User: My target is the large polyvalent protein associated domain-containing protein from Alistipes, possibly just one domain: MSYSVSPELYRETAVRLADALDGGGYFSGSVRFAFGGMECRLTASVIVCRRRESLPEGDVDAVADLVPVWWEFHTADGEGEVANDFSFSEMKAYL

The starting minibinder is: MNEKLTKKAKEFLKIVDELLDEDGEPSEELIAYIESNARNNSKEEAEEYFRIIVELIKERRQQ

Folding the sequences together gives this model.
């Protein structure tokens, strides 16, 4: 009845979202991918919080948090959209 | 500023403006406010609030 989101799917989603970020202070868009026979889409509007980190090469602004103002996570198989239990908060544990 | 903002959106704008730092980085207080507010928003409200936050960040960072 409902598709249970695995740790592996959370990790994949987190990586895809992080890769879509461009260094700015916000992101609004979608990431799409196939995972285990499901077509997955995260659509989100997030504020990107960064903190200065000191490295031997100098200071960098690393992503410290993603603050969702809105998000949707959709999963579909060959017969159509399937409900899921995705939690943006849970996904953030894999960033 | 957007002259067609609703009263609720105008209040939100004021709070974000007060809690966004000089570099356009959200304070811890603003982060908590955004997350708490998001739990109760429709998609349409969230999109308007997102636009407000983004515009303020852009303005702050262009100074």

How does it sit?

Advisor: Every structure and binding effect described here is computed, not measured. The binder's second and third helices lie against the target's strands. Binder Phe50 nestles among target Tyr26, Ser28, Ser45, Val46, Ile47 and Val69. Binder Ile31 and Ile34 cover target Val67, while binder Glu35 and Lys43 form salt bridges with target Lys92 and Glu72, respectively.

User: What happens with Pro26 to Leu, Ala38 to Ser and Val54 to Ile in the binder?

Advisor: This mutant is expected to be a stronger binder and becomes the working design. Leu26, in a loop, keeps proline's contacts with target Ile47 and Cys49 and also reaches Val67. Ser38 settles against target Val69, and Ile54 stays on target Tyr26. The added packing may outweigh losses elsewhere, including a hydrogen bond to target Arg50.

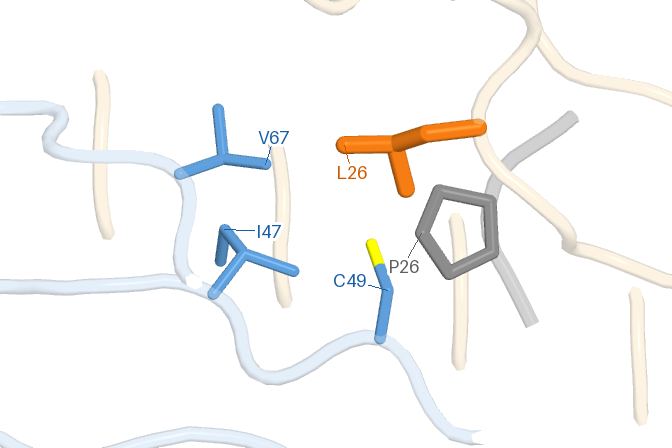
Pro26 to Leu, with the old side chain gray, the new one orange, and target Ile47, Cys49 and Val67 blue. Here and below, any dashes link polar atoms that lie close in one sampled model; only those that persist from model to model count as bonds in the text.

User: Ile31 to Leu, Ile34 to Phe, Arg39 to Asn and Lys43 to Thr?

Advisor: The mutant scores far below the working design and cannot be placed reliably. Both isoleucines rest on target Val67, where differently shaped side chains may fit poorly.

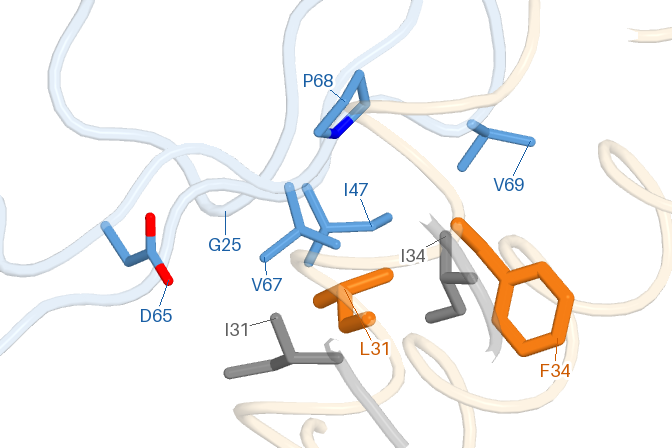
Ile34 to Phe and Ile31 to Leu, overlaid on the earlier pose by target Val67 and Val69.

User: Glu35 to Ile, Ser38 to Phe, Arg39 to Tyr and Phe50 to Asp?

Advisor: These are expected to hurt badly, and no dependable complex emerges. Burying a charge in Phe50's largely hydrophobic site is probably costly, and isoleucine cannot keep the salt bridge to target Lys92.

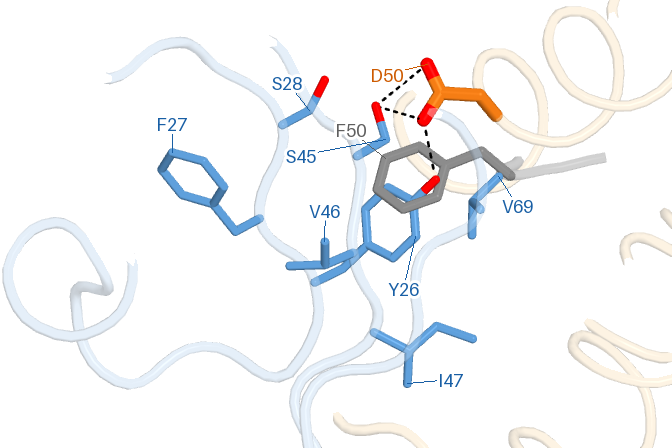
Phe50 to Asp among target Tyr26, Ile47 and Val69.

User: Arg39 to Glu, Phe50 to Leu and Ile54 to Thr?

Advisor: The modelled interaction gets weaker. Leu50 retains target Tyr26 and Ile47 but loses Ser28, Ser45, Val46 and Val69, suggesting that it underfills the site. Thr54 still meets target Tyr26, though with less hydrophobic surface to offer.

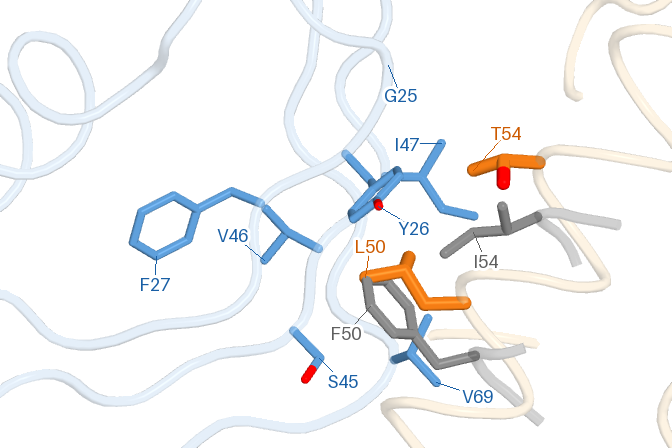
Phe50 to Leu and Ile54 to Thr beside target Tyr26 and Ile47.

User: Leu26 to Tyr, Ile31 to Val and Ile54 to Leu?

Advisor: This is expected to be a much weaker binder, with its position uncertain. Leu26 and Ile31 share target Val67, so enlarging one and shortening the other may spoil their fit.

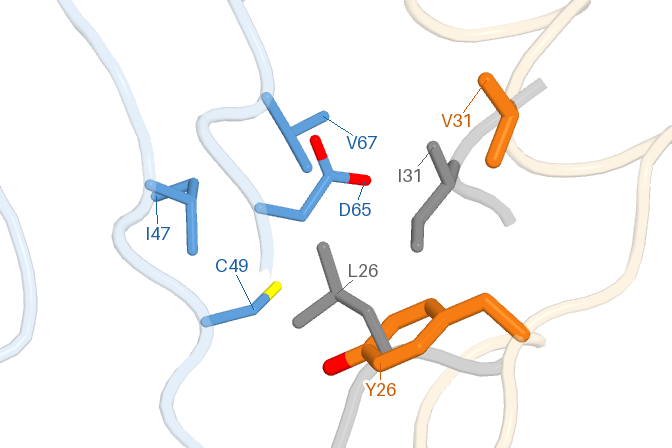
Leu26 to Tyr and Ile31 to Val, overlaid on the earlier pose by target Cys49 and Val67.

User: Glu35 to Asp, Arg39 to Met, Ala46 to Val and Ile54 to Val?

Advisor: The mutant scores far below the working design and finds no clear docking arrangement. The shorter Asp35 might fall short of target Lys92, and branched Val46 might crowd target Trp70, which alanine already touches.

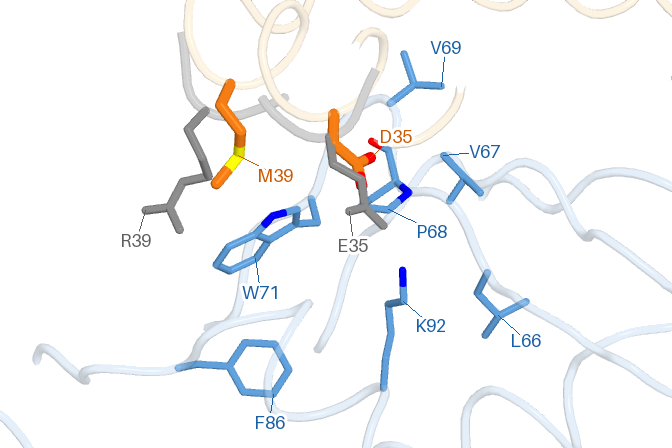
Glu35 to Asp and Arg39 to Met, overlaid on the earlier pose by target Pro68 and Lys92.

User: Ser38 to Ala, Ile53 to Leu and Arg60 to Lys?

Advisor: Together they are expected to hurt. Position 38 trades target Val69 for Pro68, Leu53 stays on target Ile47, and position 60 remains without a stable partner. Binder Leu26 also loses target Cys49, but other contacts appear, leaving the cause unclear.

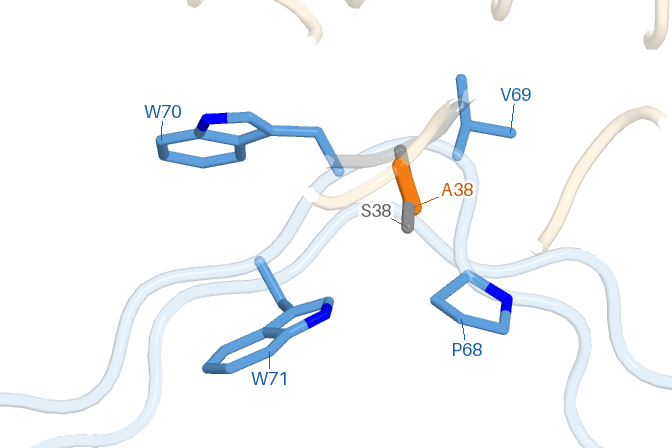
Ser38 to Ala beside target Pro68 and Val69.

User: Leu26 to Gly, Ala46 to Tyr and Phe50 to Thr?

Advisor: The modelled interaction gets much weaker, with no trustworthy placement. Glycine and threonine probably leave target Ile47 poorly covered, while tyrosine may be too bulky beside target Trp70.

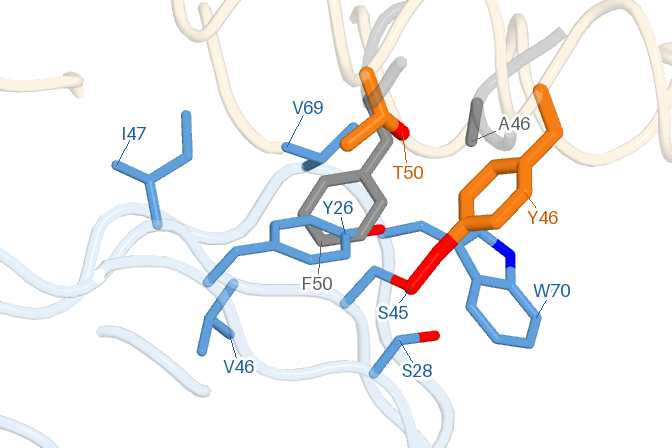
Phe50 to Thr and Ala46 to Tyr near target Ile47, Val69 and Trp70.

User: Arg39 to Tyr, Lys43 to Tyr, Tyr49 to Asn and Phe50 to Leu?

Advisor: A much weaker binder is expected. Its contacts cannot be read reliably, but losing the Phe50 ring while changing the residue against target Trp70 may loosen the third helix's hold.

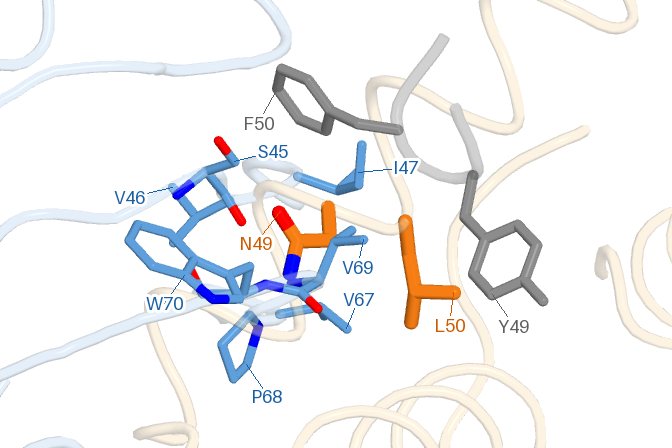
Phe50 to Leu and Tyr49 to Asn, overlaid on the earlier pose by target Ile47 and Val69.

User: Ile31 to Val, Glu35 to Pro and Ile54 to Met?

Advisor: This scores far below the working design, and its orientation is unresolved. Proline lacks the backbone hydrogen that helices use for bonding, so it may distort the second helix, besides removing the charge that pairs with target Lys92.

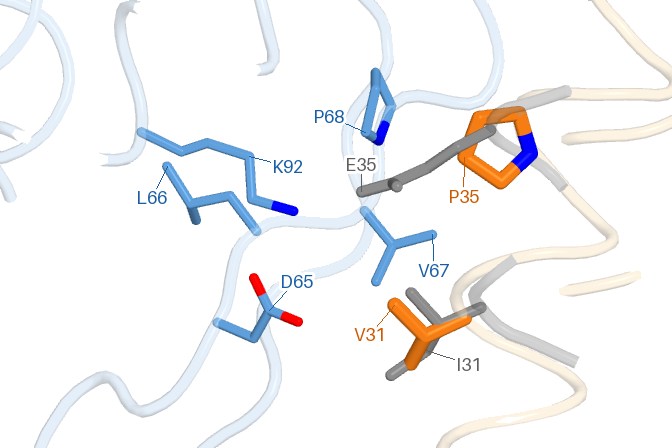
Glu35 to Pro and Ile31 to Val near target Val67, Pro68 and Lys92.

User: Leu20 to Met, Ile31 to Lys, Arg39 to Glu and Ile57 to Arg?

Advisor: The modelled interaction gets stronger, making this the working design. Lys31 preserves the packing against target Val67 and adds a salt bridge to Asp65. Where Ile57 only grazes target Ile47, arginine hydrogen-bonds to the backbone of target Gly25 and Val48. Positions 20 and 39 make no lasting contact, so the new polar links are the likeliest explanation.

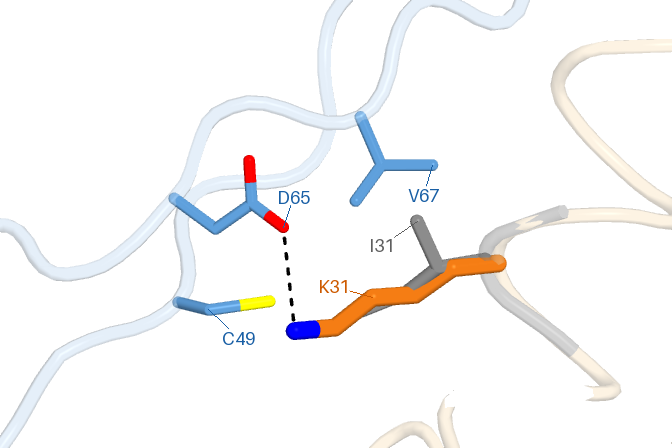
Ile31 to Lys beside target Cys49, Asp65 and Val67.

User: Leu26 to Ile, Asn41 to Asp, Phe50 to Leu and Arg57 to Leu?

Advisor: These are expected to hurt greatly. Leu50 holds only target Tyr26, Leu57 forfeits the backbone hydrogen bonds, and Ile26 loses target Cys49. Asp41 stays marginal. The packing and polar losses probably compound.

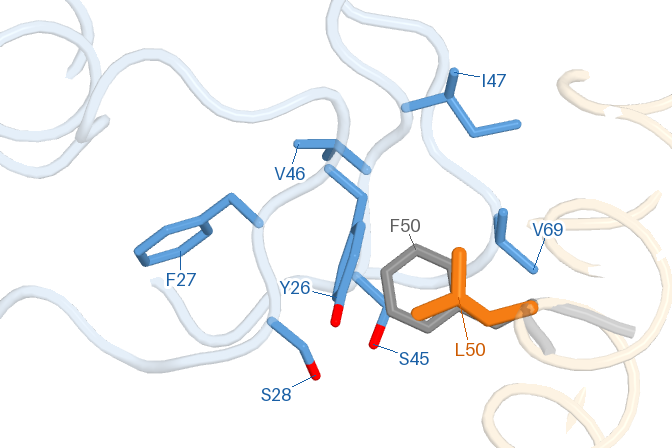
Phe50 to Leu among target Tyr26, Ile47 and Val69.

User: Ser42 to Thr, Tyr49 to Phe and Arg51 to Gln?

Advisor: The mutant scores below the working design. These positions at most brush the target, before or after. The effect may be indirect, since binder Arg57 switches its hydrogen bonding from target Gly25 and Val48 to Tyr26.

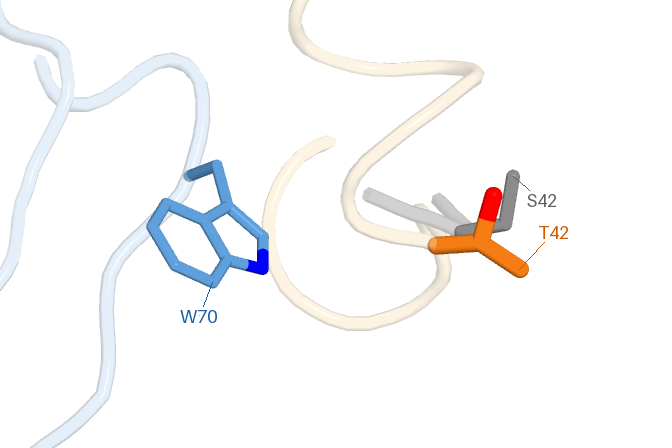
Ser42 to Thr beside target Trp70.

User: Lys4 to Gly, Lys7 to Pro, Asn37 to Met and Ile53 to Leu?

Advisor: This set is expected to help and joins the working design. Only position 53 touches the target, at Ile47 as before. Binder Arg57 gains packing on target Ile47, while binder Leu26 loses target Cys49. The contacts do not clearly explain the gain, and Leu53 also appears in an earlier, lower-scoring mutant.

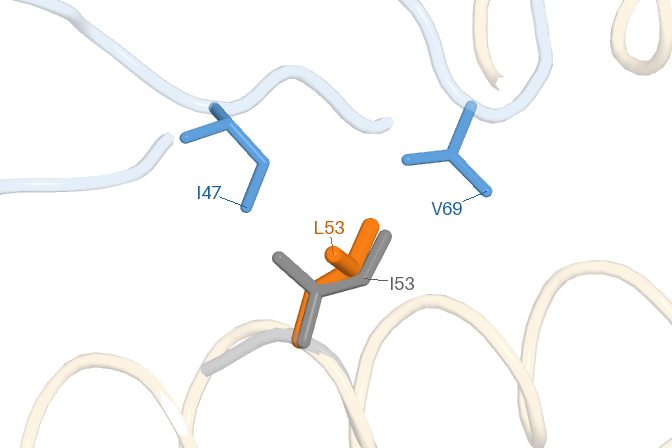
Ile53 to Leu near target Ile47 and Val69.

User: Leu26 to Ala, Ser38 to Tyr, Lys43 to Met and Phe50 to Thr?

Advisor: The modelled interaction gets far weaker, without a credible binding mode. Shrinking positions 26 and 50 probably strips packing from target Ile47, and Tyr38 may crowd target Val69.

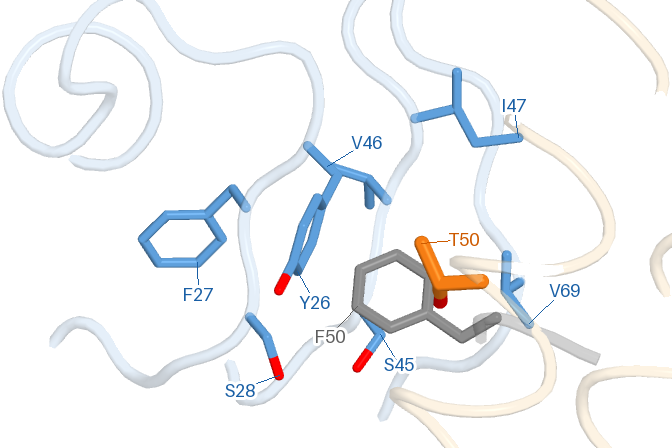
Phe50 to Thr among target Tyr26, Ile47 and Val69.

User: Lys31 to Glu, Ile34 to Thr, Lys43 to Ile and Phe50 to Tyr?

Advisor: This is expected to be a far weaker binder, its placement doubtful. Glu31 may repel target Asp65, Thr34 offers target Val67 and Val69 less hydrophobic surface, and tyrosine's hydroxyl may not fit the Phe50 site.

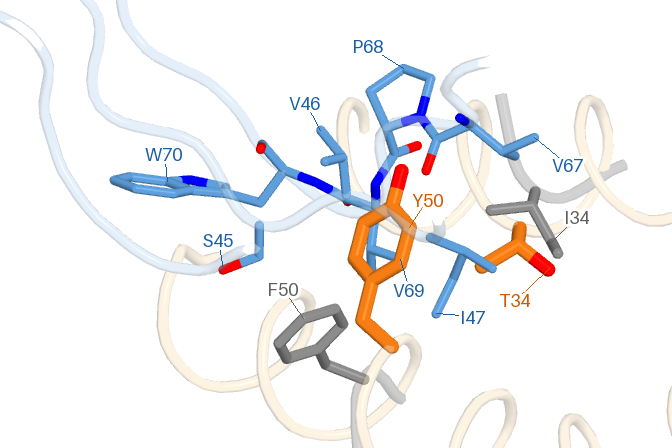
Phe50 to Tyr and Ile34 to Thr, overlaid on the earlier pose by target Ile47, Val67 and Val69.

User: Which design comes out best?

Advisor: The working design, which scores far above the start and has a confidently predicted interface. Its substitutions give it Gly4, Pro7, Met20, Leu26, Lys31, Met37, Ser38, Glu39, Leu53, Ile54 and Arg57: MNEGLTPKAKEFLKIVDELMDEDGELSEELKAYIESMSENNSKEEAEEYFRILIELRKERRQQ

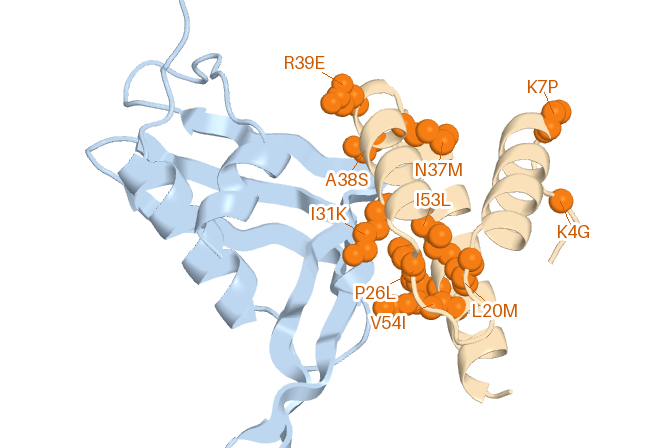
The final complex, with the target pale blue, the binder pale orange and substituted side chains as orange spheres.

User: What does this target want from a binder?

Advisor: The predictions favor a hydrophobic center, with Phe50 spanning target Tyr26, Ile47 and Val69. Around it, aliphatic Leu26, Ile34, Leu53 and Ile54 cover those residues and target Val67. Small side chains at 38 and 46 appear to suit target Val69 and Trp70, with binder Lys43 also lying against that tryptophan.

At the rim, they favor long charged side chains: Lys31 for target Asp65, Glu35 for target Lys92, and Arg57 for the backbone of target Gly25 and Val48.

They disfavor replacing Phe50, shrinking Leu26, adding bulk at 38 or 46, and placing an acid at 31 or proline at 35. Every substitution comes bundled with others, so each preference is an inference.